Client: What surface of the target does this nanobody cover?

Consultant: The target is a bacterial 2-iminobutanoate/2-iminopropanoate deaminase. The modelled site spans a face of beta strands, neighbouring loops and the edge of a helix. Every structure and binding effect we discuss is predicted by computer, not measured.

Client: Here is the target sequence: MSGTAPIDPSTGELVKGPVQAQVAQCLRNISAILTAAGSSLEKAVSATLIVADEEDFAGANEEWLKWFPQNPPARQGAKMPVRIADMKVSIAMIAEA

And the starting nanobody: QVQLVESGGGLVQAGGSLRLSCAASGRISGTYFMGWFRQAPGKEREFVAVVFSLGGFTDYAHSVKGRFTISRDNAKNTVYLQMNSLKPEDTAVYYCAVLVFDAASGPLDYWGQGTQVTVSS

A model of the two together, with the target as the first chain:
Amino acid sequence: MSGTAPIDPSTGELVKGPVQAQVAQCLRNISAILTAAGSSLEKAVSATLIVADEEDFAGANEEWLKWFPQNPPARQGAKMPVRIADMKVSIAMIAEA
Amino acid sequence: QVQLVESGGGLVQAGGSLRLSCAASGRISGTYFMGWFRQAPGKEREFVAVVFSLGGFTDYAHSVKGRFTISRDNAKNTVYLQMNSLKPEDTAVYYCAVLVFDAASGPLDYWGQGTQVTVSS
């Protein structure tokens, strides 16, 4: 369980910029949540990469591969049912404890 | 299972105010967005305002910034939309939504039945 939005915890605001920047912030937020629970991103077993626009999948994947160069979790893609603010991406993830 | 019930819509003159409420029944686990979307006749549904379940993040559509304020009452599981300085172009059916990003079940969206807001000139 770890669905996040690309909200910068230091500012409380949505990260501006390209979809790659938002993916990075989602993964930083997930990493913090997993670490607090005694887990880590390396223990991820499945993930859902959720985009507002289909055209952003490629950019989202570009950043994703930097974080999971080896032993990636199983990943599925999905489209947001509606656009929320300037959010381009959200990531939901399941990891082992 | 989440059920959403909107209230507070109606007819108001331009320049007036309305306050919409959306009460959520059931438990919402994890993180989610809760907020408002609207649909005018012949148009696509559009984002109005949202609040995130953690950290107090809120955001608004450009067309309503400075006029609309979203707030949440955690004790009542209720979200409010205070709509000030209303314009005829704000006329629409307003929908409450909860958007849950849950890893186990994937993205889930829950919607209310909608409440009509009509702004006369």
């Amino acid at each position: 369980m770890s669905g996040t939005a690309p909200i910068d915890p230091s500012t409380g605001e949505l990260v501006k910029g390209p979809v790659q920047a938002q993916v990075a912030q989602c993964l930083r937020n997930i990493s913090a949540i997993l670490t607090a629970a005694g887990s880590s991103l390396e223990k991820a077993v499945s993930a859902t990469l959720i985009v507002a626009d289909e055209e952003d999948f490629a950019g989202a994947n570009e950043e994703w591969l930097k974080w999971f160069p080896q032993n990636p979790p199983a990943r599925q893609g999905a489209k947001m049912p509606v656009r929320i603010a300037d959010m381009k991406v959200s990531i939901a993830m399941i990891a082992e404890a | 299972q989440v059920q959403l019930v909107e209230s507070g819509g109606g007819l108001v003159q331009a320049g007036g105010s309305l306050r919409l409420s959306c009460a959520a029944s059931g438990r919402i686990s994890g993180t989610y967005f809760m907020g408002w979307f609207r649909q005018a006749p012949g148009k696509e549904r559009e984002f109005v305002a949202v609040v995130f379940s953690l950290g107090g993040f809120t955001d608004y559509a450009h067309s309503v910034k400075g006029r609309f304020t979203i707030s949440r009452d955690n004790a009542k599981n209720t979200v409010y939309l205070q709509m000030n300085s209303l314009k005829p172009e704000d006329t629409a059916v307003y929908y409450c939504a909860v958007l849950v990003f849950d890893a186990a079940s994937g993205p889930l969206d829950y919607w209310g039945q909608g409440t009509q807001v009509t702004v006369s000139s």

What comes of alanine in place of Val50 in its CDR2 loop, with lysine in place of Pro107 in CDR3?

Consultant: That candidate ranks worse than the parent sequence, meaning the best design so far. It trims a hydrophobic side chain and adds a charge, but neither design docks reliably, so contacts cannot explain the result.

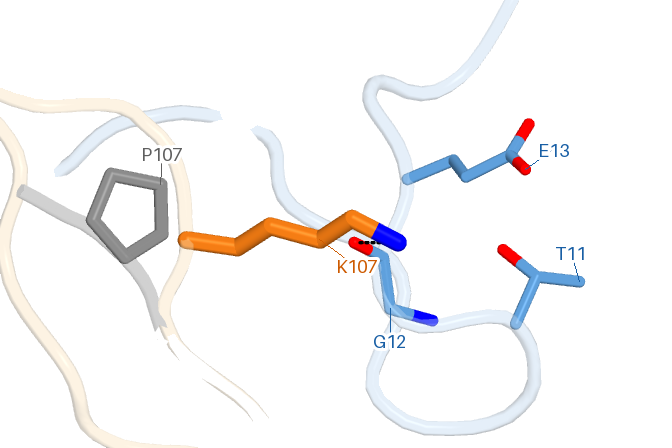
Lysine (orange, new) in place of Pro107 (gray, old, overlaid on the new pose), with target Thr11, Gly12 and Glu13 in blue. These views use one predicted model apiece and draw its polar contacts as dashes; only those that persist from model to model count as bonds in the text.

Client: And leucine in place of both Val50 and Phe52 in CDR2, with tyrosine in place of Phe101 and proline in place of Asp102 in CDR3?

Consultant: This also scores below the start, which stays the parent sequence. Its placement is again uncertain, and no single mutation can be blamed.

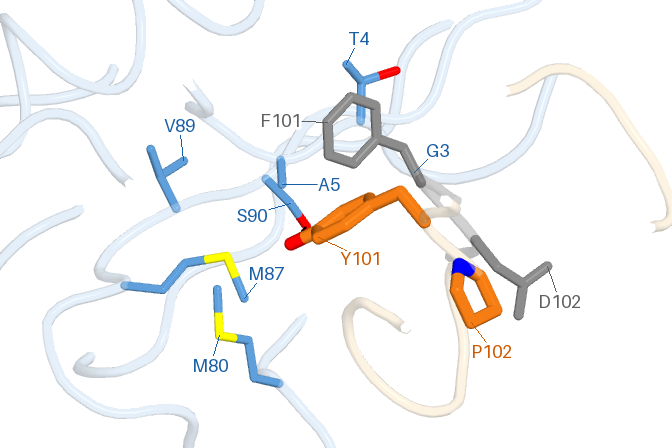
Tyrosine in place of Phe101 and proline in place of Asp102, overlaid, with target Gly3, Met80 and Met87.

Client: What about alanine in place of Pro107 and valine in place of Asp109, both in CDR3?

Consultant: The pair ranks better and is kept. A credible pose emerges, with both new side chains against target Pro81. Small nonpolar groups plausibly suit that ring, though their contributions can't be separated.

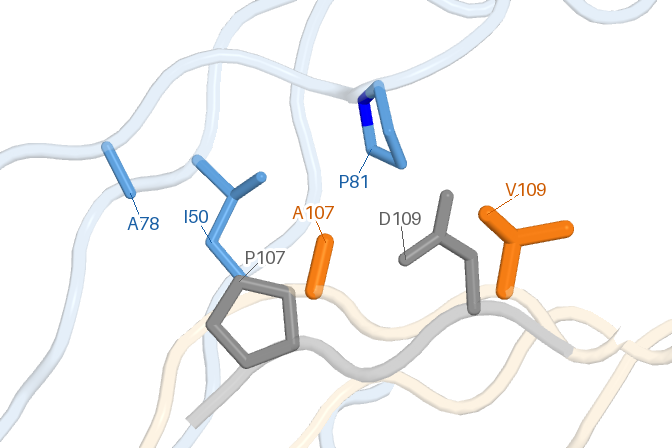
Alanine in place of Pro107 and valine in place of Asp109, with target Ile50, Ala78 and Pro81.

Client: Asparagine in place of Phe33, in CDR1?

Consultant: It is predicted to be beneficial and carries forward. The ring lies against target Ala5, Ile84 and Met87, whereas asparagine holds no lasting contact. Binder Phe57 shifts from target Glu13 and Leu14 to Pro9 and Gly12, so shedding hydrophobic bulk may let the loops settle better.

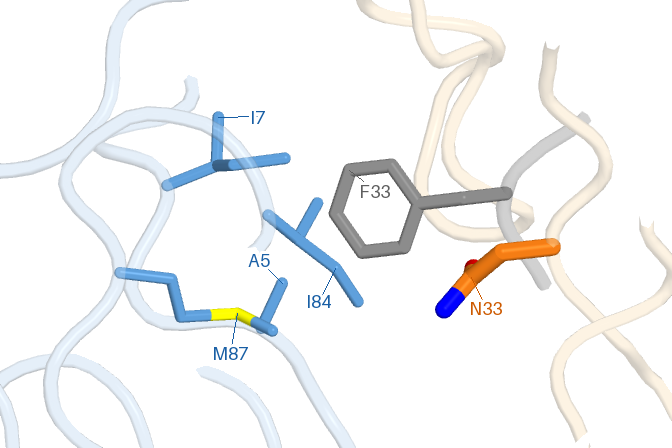
Asparagine in place of Phe33, with target Ala5, Ile84 and Met87.

Client: Suppose we put arginine in place of Thr31 in CDR1, plus leucine in place of Phe101, glycine in place of Ala103 and aspartate in place of Val109?

Consultant: That comes out far behind in the prediction, with no dependable pose. In the parent sequence, Phe101 meets target Ile50, Ile84, Met87 and Ser90; Ala103 meets target Ala92 and Ile94; and Val109 meets target Pro81 and Val82. Shrinking or charging these side chains probably disrupts that largely nonpolar packing.

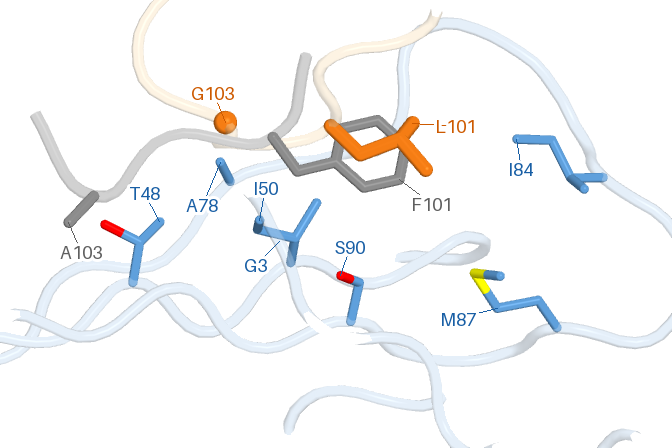
Leucine in place of Phe101 and glycine in place of Ala103, with target Thr48, Ile50 and Met87.

Client: How about valine in place of Phe52 and leucine in place of Ala107?

Consultant: It ranks far worse and no longer docks convincingly. Valine may be too short to replace the ring against target Ala5, Ile7, Leu14, Ile84 and Met87, while leucine may crowd target Pro81.

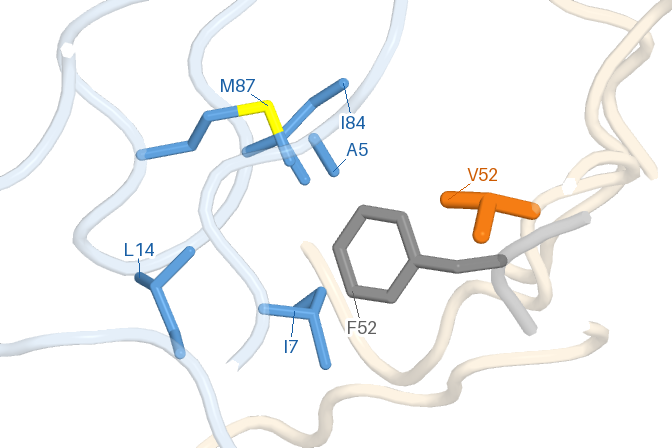
Valine in place of Phe52, with target Ala5, Ile7 and Met87.

Client: Tryptophan in place of Asp59 in CDR2, with threonine in place of Ala104 in CDR3?

Consultant: This scores above the parent sequence and replaces it. Aspartate rests only on target Ala85; the broad indole covers target Glu13 and Leu14 and hydrogen-bonds to the Ala85 backbone. Thr104's backbone bonds to target Gln76, which alanine only grazes, and binder Lys65 gains a salt bridge to target Glu13. Either mutation could be responsible.

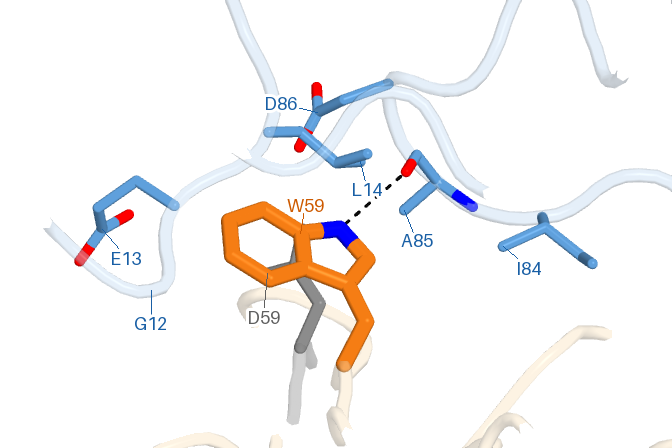
Tryptophan in place of Asp59, with target Glu13, Leu14 and Ala85.

Client: What does lysine in place of Leu99 do in CDR3?

Consultant: It is predicted to be very harmful, and the pose becomes uncertain. Leucine sits against target Val82, where burying a charge is probably costly.

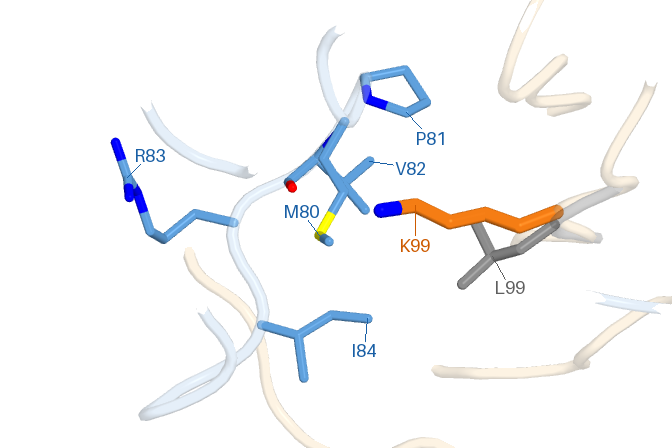
Lysine in place of Leu99, overlaid on the earlier pose, with target Pro81, Val82 and Ile84.

Client: Take glutamate in place of Ser53 in CDR2 and, in CDR3, isoleucine in place of Leu99, glutamate in place of Ser105 and tyrosine in place of Leu108.

Consultant: The candidate comes out ahead in the prediction, so all four stay. Ile99 preserves the nonpolar contact with target Val82, while the other positions touch little or nothing before or after. The contacts offer no clear explanation.

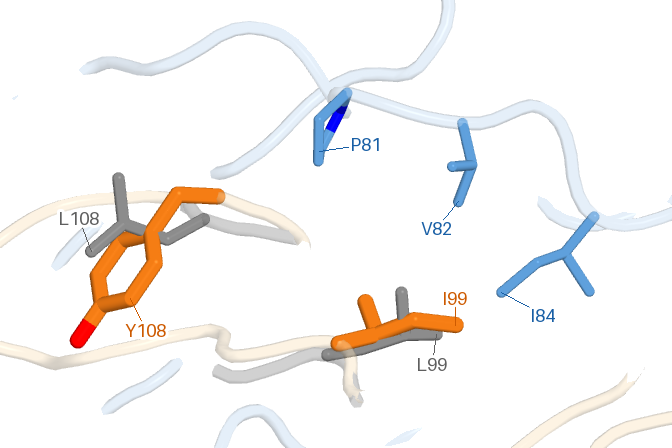
Isoleucine in place of Leu99 and tyrosine in place of Leu108, with target Pro81, Val82 and Ile84.

Client: And leucine in place of Asn33?

Consultant: That ranks worse. Leucine only brushes target Ile84, and binder Phe101 loses its packing and backbone hydrogen bond with target Gly3. As with phenylalanine, a hydrophobic group here may unsettle neighbouring loops.

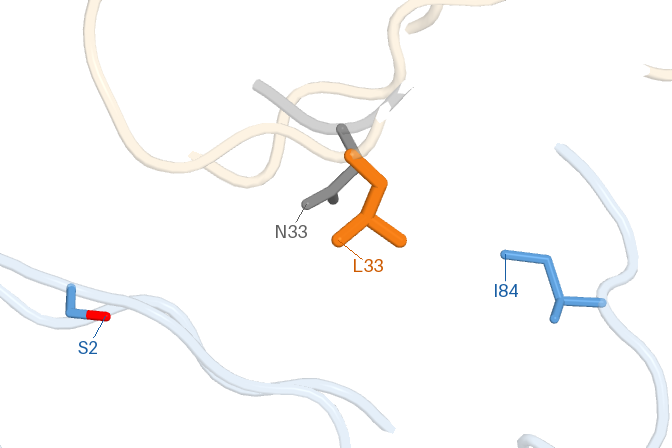
Leucine in place of Asn33, with target Ser2 and Ile84.

Client: Glycine in place of Leu54, in CDR2?

Consultant: It is predicted to be neutral, so the parent sequence stands. Contact with target Ile33 disappears, suggesting that leucine gains little from it.

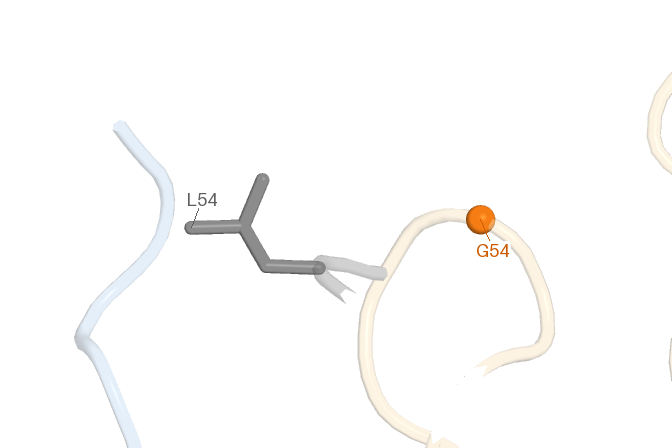
Glycine in place of Leu54, overlaid, with no target residue near enough to draw.

Client: What about valine in place of Thr104?

Consultant: The two rank about level, and threonine stays. The hydrogen bond to target Gln76 uses the backbone and survives, so the hydroxyl appears dispensable.

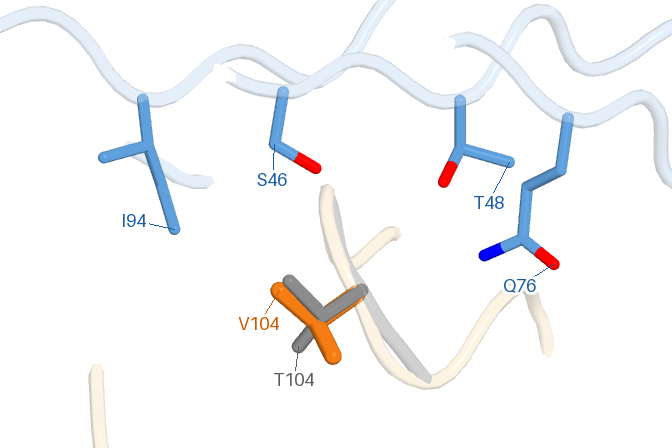
Valine in place of Thr104, with target Ser46, Thr48 and Gln76.

Client: How does valine in place of Phe52 fare alone?

Consultant: It scores far below the parent sequence. Phenylalanine presses against target Ala5, Ile7 and Met87, while valine scarcely reaches the first two. This patch seems to need size as well as hydrophobicity.

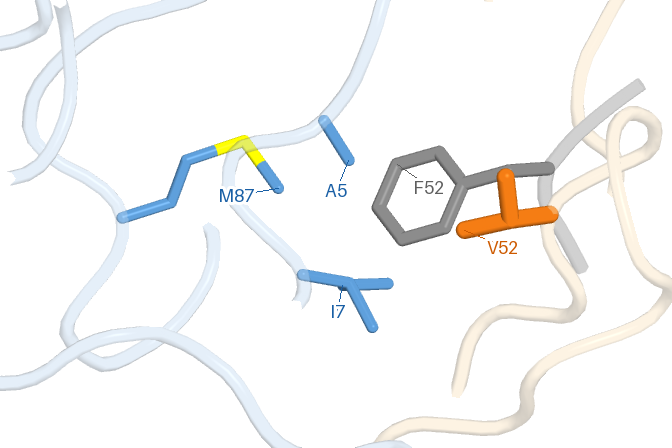
Valine in place of Phe52, with target Ala5, Ile7 and Met87.

Client: And leucine in place of Phe101 by itself?

Consultant: That is predicted to be deleterious. Leucine retains the backbone bond to target Gly3 and contact with target Ile50, but loses the ring's packing against target Gly3 and Ser90. It probably fills the space less well, and new polar contacts elsewhere don't compensate.

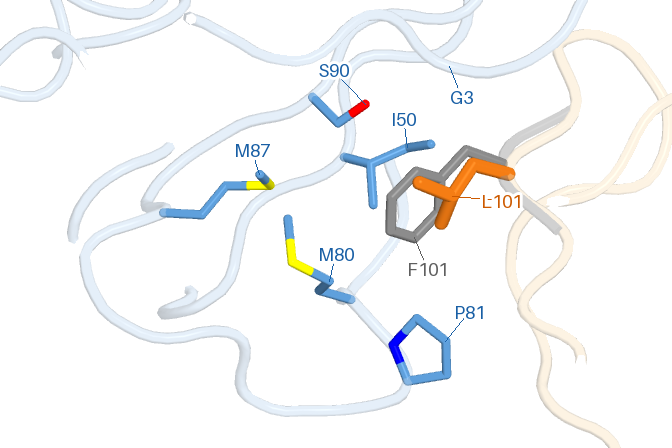
Leucine in place of Phe101, with target Gly3, Ile50 and Ser90.

Client: Leucine in place of both Gly106 and Tyr108, in CDR3?

Consultant: The pair ranks far worse. Glycine skims target Thr48, Gln76 and Ala78; its replacement makes no stable contact, and binder Ile99 loses target Val82. Position 108 grazes target Pro81 either way and is leucine in earlier parent sequences, so losing glycine's compactness and flexibility is the likelier cause, though it isn't isolated.

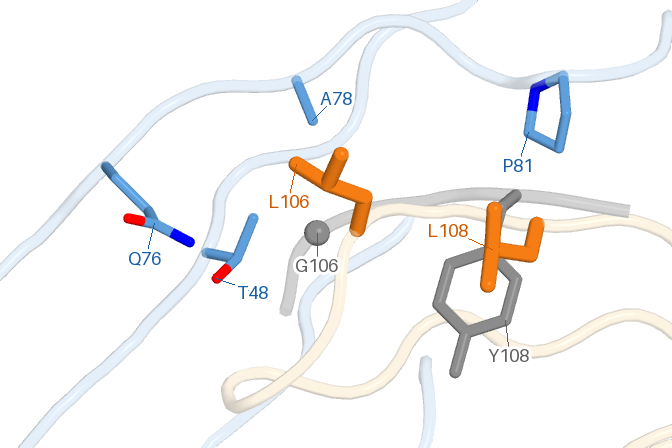
Leucine in place of Gly106 and Tyr108, with target Thr48, Gln76, Ala78 and Pro81.

Client: What of glutamate in place of Phe57 in CDR2, with lysine in place of Gly106?

Consultant: Together they are predicted to be strongly deleterious, leaving no trustworthy pose. Phe57 covers target Ile7, Pro9 and Gly12, an unlikely home for a carboxylate, and lysine may not fit where glycine does.

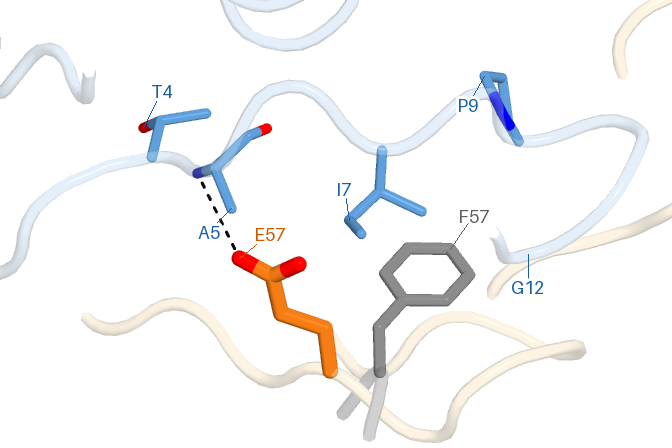
Glutamate in place of Phe57, with target Ile7, Pro9 and Gly12.

Client: Aspartate in place of both Phe52 and Trp59?

Consultant: This falls far behind in the prediction. Position 52 lets go of target Ala5, Ile7 and Met87. Position 59 still touches target Ala85 but loses its hydrogen bond there, along with target Glu13, Leu14 and Asp86. Short acids cover little surface, and the target's acids may repel them.

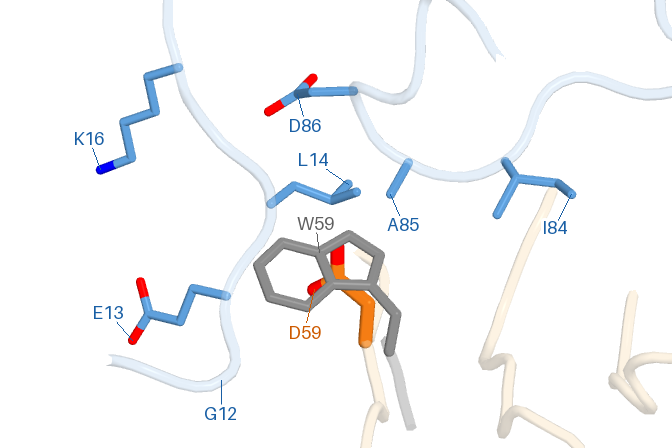
Aspartate in place of Trp59, with target Glu13, Leu14, Ala85 and Asp86.

Client: And tyrosine in place of Leu54?

Consultant: It is predicted to be helpful and is adopted. Tyrosine keeps leucine's contact with target Ile33, extends to target Thr4 and Asn29, and hydrogen-bonds to that asparagine. Since glycine costs nothing noticeable here, the gain plausibly comes from reaching partners that leucine cannot.

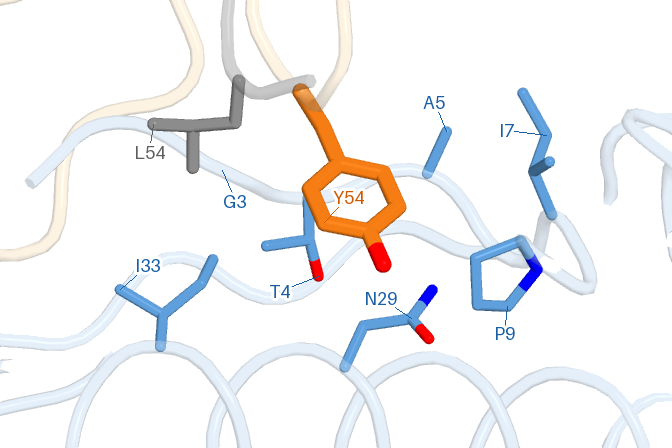
Tyrosine in place of Leu54, with target Thr4, Asn29 and Ile33.

Client: Which candidate is best overall?

Consultant: That one, which ranks far better than the start and has a confidently predicted interface. Its mutations give it Asn33, Glu53, Tyr54, Trp59, Ile99, Thr104, Glu105, Ala107, Tyr108 and Val109.

Its sequence is: QVQLVESGGGLVQAGGSLRLSCAASGRISGTYNMGWFRQAPGKEREFVAVVFEYGGFTWYAHSVKGRFTISRDNAKNTVYLQMNSLKPEDTAVYYCAVIVFDATEGAYVYWGQGTQVTVSS

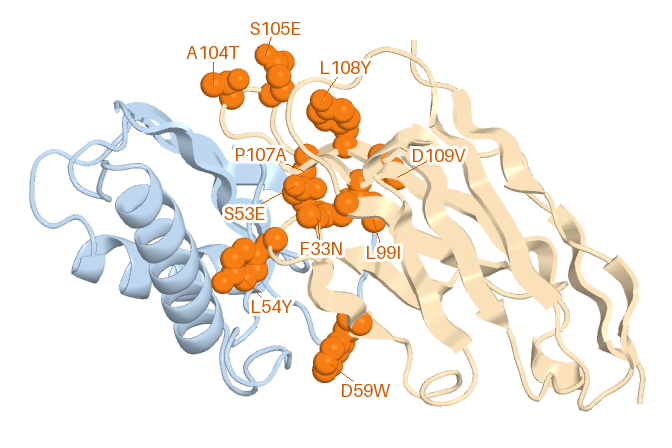
The final complex, with the target pale blue, the binder pale orange and side chains that differ from the start as orange spheres.

Client: So what does this target want from a binder?

Consultant: The predictions favor an aromatic CDR2: Phe52 and Phe57 on the loop around target Ile7, Tyr54 reaching the helix at target Asn29, and Trp59 spanning target Leu14 and Ala85. In CDR3, they favor Phe101 against target Gly3 and Ile50, backbone hydrogen bonds from positions 102 to 104 to the strands, and nonpolar side chains at 99, 107 and 109 around target Pro81 and Val82. Single mutations support the choices at 52, 54, 99 and 101; the others rest on combinations and modelled contacts.

They argue against shrinking the binder's rings at 52 and 101, putting charges on the nonpolar patches, using a large hydrophobic residue at binder position 33 and, less certainly, enlarging Gly106.